Scientist: The starting design is an 80-residue minibinder against a bacterial methyltransferase small domain-containing protein.

Target: MGAAPHNRIHPHYGVFSPQRGEYVGLVAQALLPEPGDGQALCAFDIGTGTGVLSAVLARRGVAHVVATDLDPRALACALENLERLGVGGLADSPVQLLETSLFPPGLAHLIVCNPPWLPARPSSPIEHAVYDEGSAMLLGFLAGLAAHLAPLGEGWLIISDLAEHLGLRSRAELLDAIAAAGLVVRGRNDTKPVHGKAFDASDPLHAARAKEVTSLWRLAAAPVVH

Starting binder: SEELERLVELMEELSEAQNEASDYAEENAGSEDEEVLEEFDRLFAREMDALGAWLDYTSELEEAGFDGIPEVFKEFFFDN

Here is the predicted structure of the unmutated complex.
């Protein structure tokens, strides 16, 4: 017999809205960093949610993925999905889950994060994974990234410009946060919406979603200047 | 080729499943209705099955030495 479902917030809702599946394609296509010296590529998936990005990385041949989340309900969902996809749930599985705030201990050659894309929604408590109040997860990821990257490592920030179109965060604020964290942008891969819901004029977010671009930002530690 | 056409079909099926699950979640955001939660679970399970099928076939083609996969992904996801 399960718990009383009336009090349950399903973790899947928070991961998908307003985030569409375009981020899977971005992670499936981006050029993986090379660890050097024949080392196996190790990755972290920060705030894994459903575990989907970790699964994609494992299926691309990433040898070790540590997927973290603070929410044990998200980790239970992720475990189920990773088991279904054959990449998690065993001691020798490529994906290992860890309940922790943001970063696990150690270094990785690739660190990915798909934070909630909107900094606040003043009237709705019900999509916690959609909203990152005060940009706490985004800023925490940026602040910790350089210290957890292995040499030549790369961080992948998956985020859309929806907040920019809604006036909730400017492009300049995002770029300033990246620079303040001691990071440089190596590149950016963009994708456009591929679903019809973005064109529903009755949707309060319609105008912003019609213009939304989802991006994978390739971030590296800034060079040491002498 | 027939193999790359099948890959595109799997990518389309995945995209459709992702969109259906996402649309349902947006339309029912904040619901604690057990029927709504169960329907989303069904849609998400369908999405995970489509993801697995696409990843499995991609791995199969890579192991067989097909070299058109990056171009198919680029065309489908980035619309260049």

How does it sit?

Colleague: All structures and binding changes here are computed predictions, not measurements. Binder helix 2 lays F40 and F44 against target H12 and F16, and M48 and L51 against target V52. Acidic residues on helices 1 and 2 pair with target R20, R209, R84 and R59, while phenylalanines on helix 3 cover target G25, L26 and Q29. Each swap is made on the best design so far, the template, and judged against it.

Scientist: What does D to L at position 41 do?

Colleague: The score is essentially unchanged, so the template stays. Binder D41, on helix 2, hydrogen-bonds to target H10. Leucine finds no lasting partner, and binder F40 and F44 lose touch with target H12. Those contacts seem dispensable here.

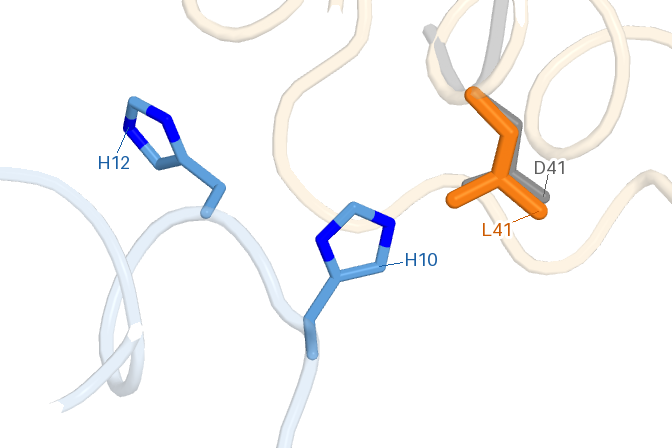
D to L at position 41, with the old side chain gray, the new one orange, and target H10 and H12 blue. Dashes in these pictures mark polar contacts in a single prediction; the text follows the consensus of the predictions, so the two can differ.

Scientist: And E to M at position 26?

Colleague: That is expected to hurt badly. On helix 1, binder E26 forms a salt bridge with target R209, despite lying near the target's acidic D203. With methionine, the binder can no longer be placed reliably, suggesting that the bridge matters more than any repulsion.

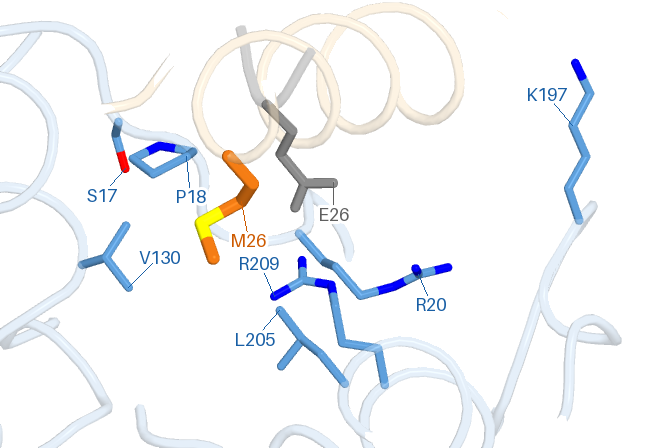
E to M at position 26, near target P18, R20 and R209.

Scientist: What about E to F at position 47?

Colleague: The calculation favors it, and it becomes the template. Binder E47, on helix 2, only grazes target F16. Phenylalanine rests against target V52, and binder L37 gains contact with target H10. A nonpolar ring probably suits this greasy patch better than a charge does.

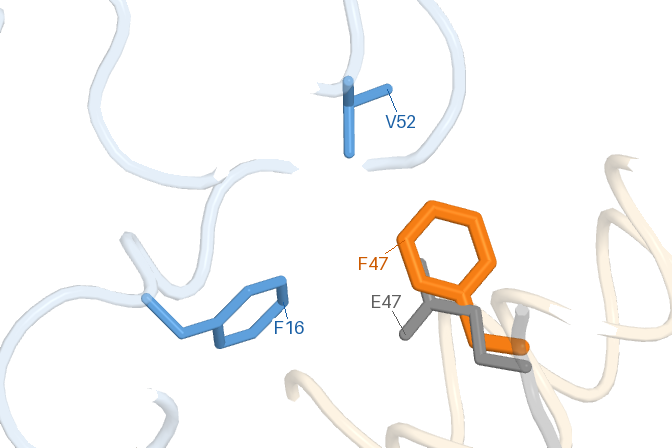
E to F at position 47, with target F16 and V52.

Scientist: How does A to F at position 45 fare?

Colleague: It is inferior by the score. The alanine on helix 2 just brushes target R84, whereas phenylalanine lies against both R84 and I9. Binder F77 also gains target Q29, while binder F78 loses target T191. The contacts don't clearly explain the setback.

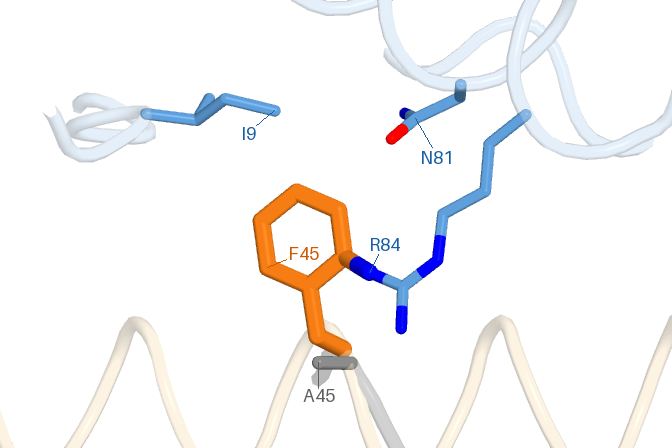
A to F at position 45, with target I9, N81 and R84.

Scientist: And M to S at position 48?

Colleague: The calculation strongly disfavors it. Binder M48, midway along helix 2, nestles against target V52 and N81. Serine hydrogen-bonds to N81 and touches target R84, but leaves V52, and the binder shifts. A small polar group apparently cannot replace the long nonpolar one.

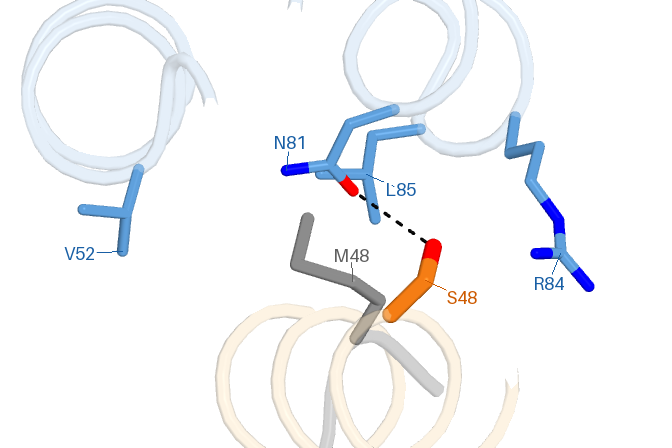
M to S at position 48, among target V52, N81, R84 and L85.

Scientist: What happens with F to V at position 78?

Colleague: It scores about level, so the template keeps phenylalanine. That ring on helix 3 spans target L26, Q29, D190 and T191. Valine instead touches target K192 and makes a backbone hydrogen bond with D190, while binder K74 and F76 gain backbone bonds to target K192. These may offset the lost packing.

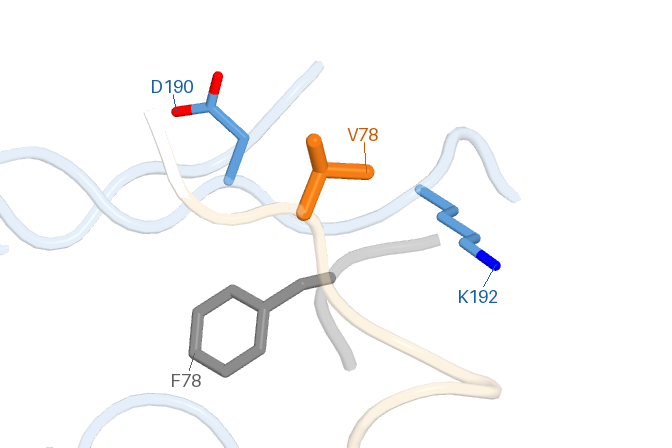
F to V at position 78, with target D190 and K192 and the old binder overlaid on the new pose.

Scientist: What about E to A at position 38?

Colleague: Little difference is expected. Binder E38, on helix 2, only skims target H10, and alanine holds no contact, so there seems little to lose.

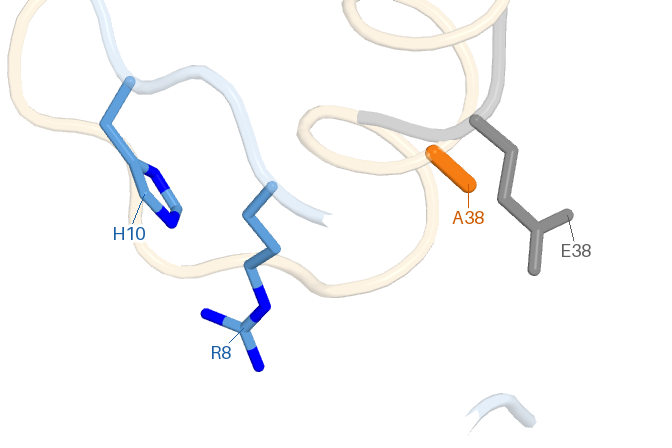
E to A at position 38, near target R8 and H10.

Scientist: And E to Q at position 38?

Colleague: The calculation is again indifferent, and E38 stays. Glutamine has no stable partner either, although binder Q18 picks up a hydrogen bond to target Y23. Both swaps suggest the charge here is optional.

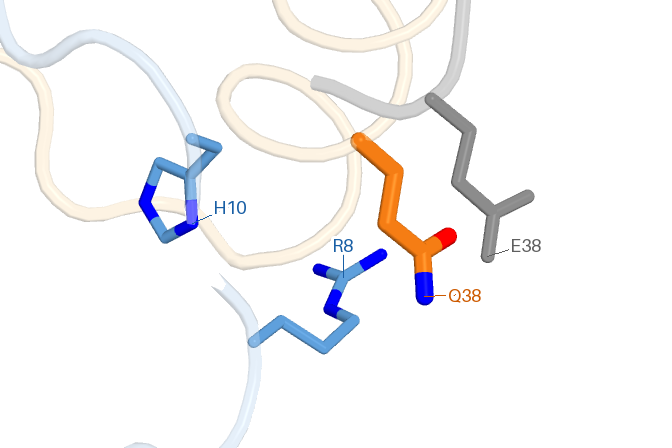
E to Q at position 38, near target R8 and H10.

Scientist: What of D to R at position 23 together with N to S at position 28?

Colleague: The pair is expected to hurt. On helix 1, D23 forms a salt bridge with target R20, and N28 has a backbone hydrogen bond with target Y13. Neither replacement keeps a contact, and binder S22 and L37 part from target F16 and H10, respectively. Arginine may be repelled by target R20, but neither swap can be blamed alone.

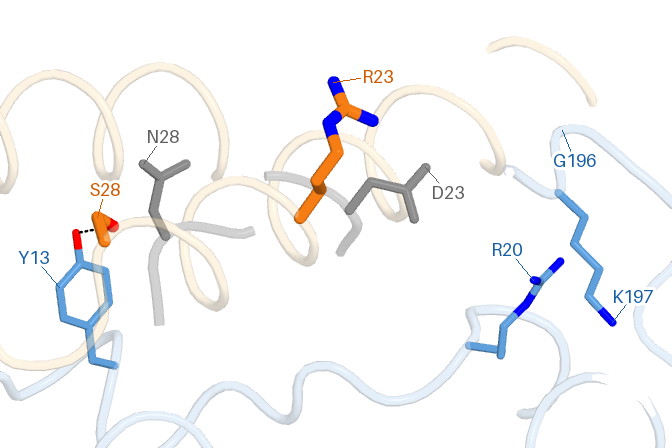
D to R at position 23 and N to S at position 28, with target Y13, R20 and K197.

Scientist: And E to D at position 20?

Colleague: The score hardly moves, and the template stands. Neither acid engages the target from this spot on helix 1. Binder D23 gains a salt bridge with target K197, without evident benefit.

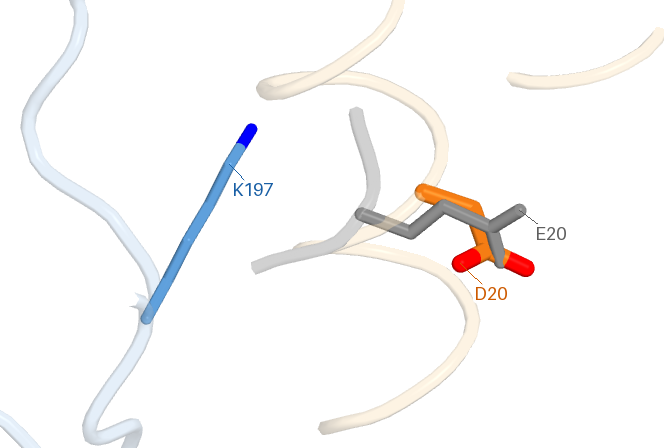
E to D at position 20, with target K197.

Scientist: How about Q to L at position 18?

Colleague: It is neither favored nor disfavored, and isn't kept. Binder Q18, on helix 1, touches target G21, and leucine extends that to F16, Q19, R20 and Y23. Broader contact alone evidently doesn't ensure stronger predicted binding.

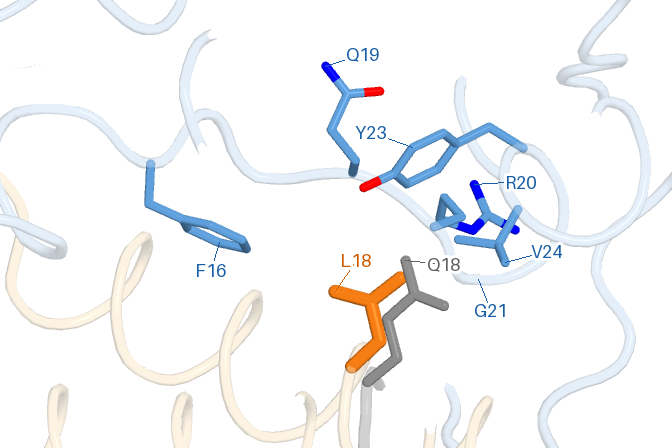
Q to L at position 18, among target F16, Q19, R20, G21 and Y23.

Scientist: What does D to R at position 49 do?

Colleague: This design is inferior by the score. Binder D49, on helix 2, forms a salt bridge with target R84, while arginine finds no partner. Replacing an attraction with a like charge is the probable cost.

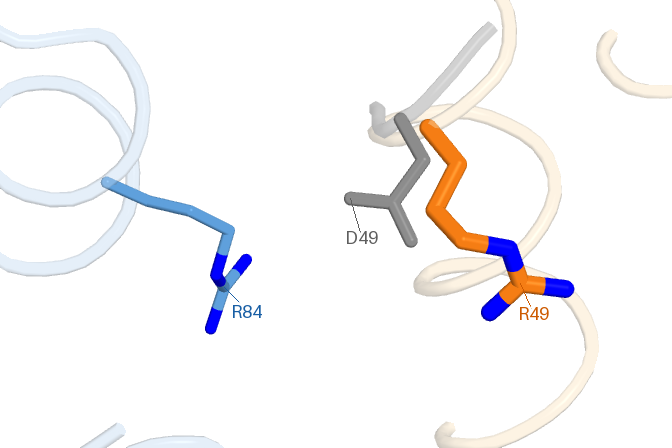
D to R at position 49, with target R84.

Scientist: And A to D at position 45?

Colleague: It is expected to help, and becomes the template. Where alanine scarcely reaches target R84, aspartate makes a salt bridge and a backbone hydrogen bond with it. Binder Q18 and N19 gain hydrogen bonds to target Y23 and G21, though binder F78 leaves target L26 and Q29. Given phenylalanine's result, position 45 seems to reward complementary charge over bulk.

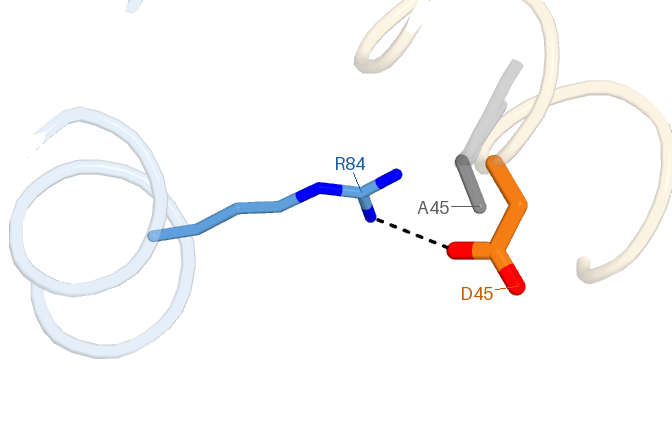
A to D at position 45, with target R84.

Scientist: What about Q to H at position 18 with P to D at position 70?

Colleague: Together they are superior by the score, and both enter the template. Histidine keeps glutamine's contact with target G21 and its hydrogen bond to Y23, and also lies against target F16 and R20. On helix 3, aspartate just grazes target Q29, where proline has no regular contact. Binder F78 regains target L26 and Q29. Histidine's mix of packing and hydrogen bonding may contribute, but neither swap is isolated.

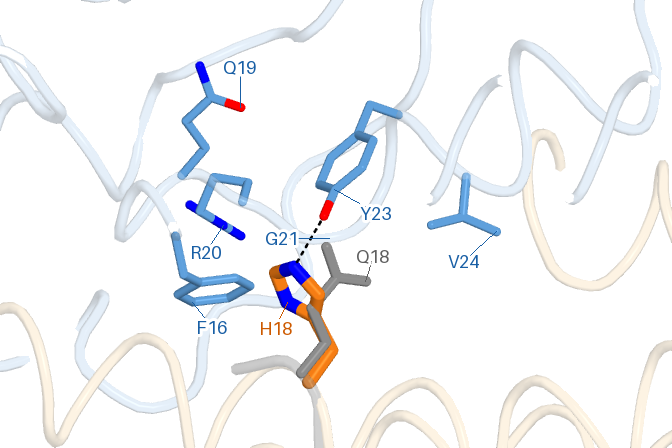
Q to H at position 18, among target F16, R20, G21 and Y23.

Scientist: And F to R at position 40?

Colleague: The calculation disfavors it. Binder F40, on helix 2, sits against target H12, Y13 and F16, and arginine holds none of them. The binder shifts, with its N28 and L37 losing target Y13 and its S22 losing target Q19. This aromatic patch probably prefers a ring to a flexible, charged chain.

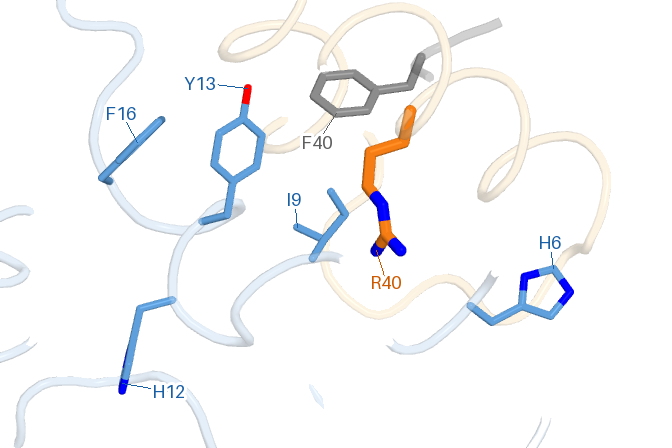
F to R at position 40, with target H12, Y13 and F16.

Scientist: Which design is best overall?

Colleague: The one combining E to F at position 47, A to D at position 45, Q to H at position 18 and P to D at position 70. It is far superior to the start by the score, and its interface is confidently predicted.

Final binder: SEELERLVELMEELSEAHNEASDYAEENAGSEDEEVLEEFDRLFDRFMDALGAWLDYTSELEEAGFDGIDEVFKEFFFDN

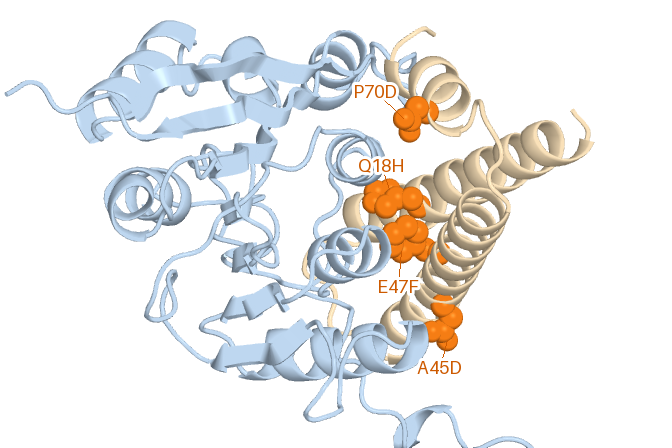
The final complex, with the target pale blue, the binder pale orange and the changed side chains as orange spheres.

Scientist: So what does this target want from a binder?

Colleague: The predictions favor a nonpolar face on helix 2: an aromatic at position 40 against target H12, Y13 and F16, phenylalanine at 47 on target V52, and methionine at 48 by target N81 and L85. Around that face they favor acids opposite arginines, with binder D45 and D49 at target R84 and binder E26 at target R209. Binder H18 with D70, and keeping D23 with N28, are supported only as pairs. Binder positions 20, 38, 41 and 78 tolerate the swaps tried. The predictions argue against arginine at 40 or 49 and a bulky ring at 45, and most strongly against losing the acid at 26 or shrinking 48 to a small polar residue.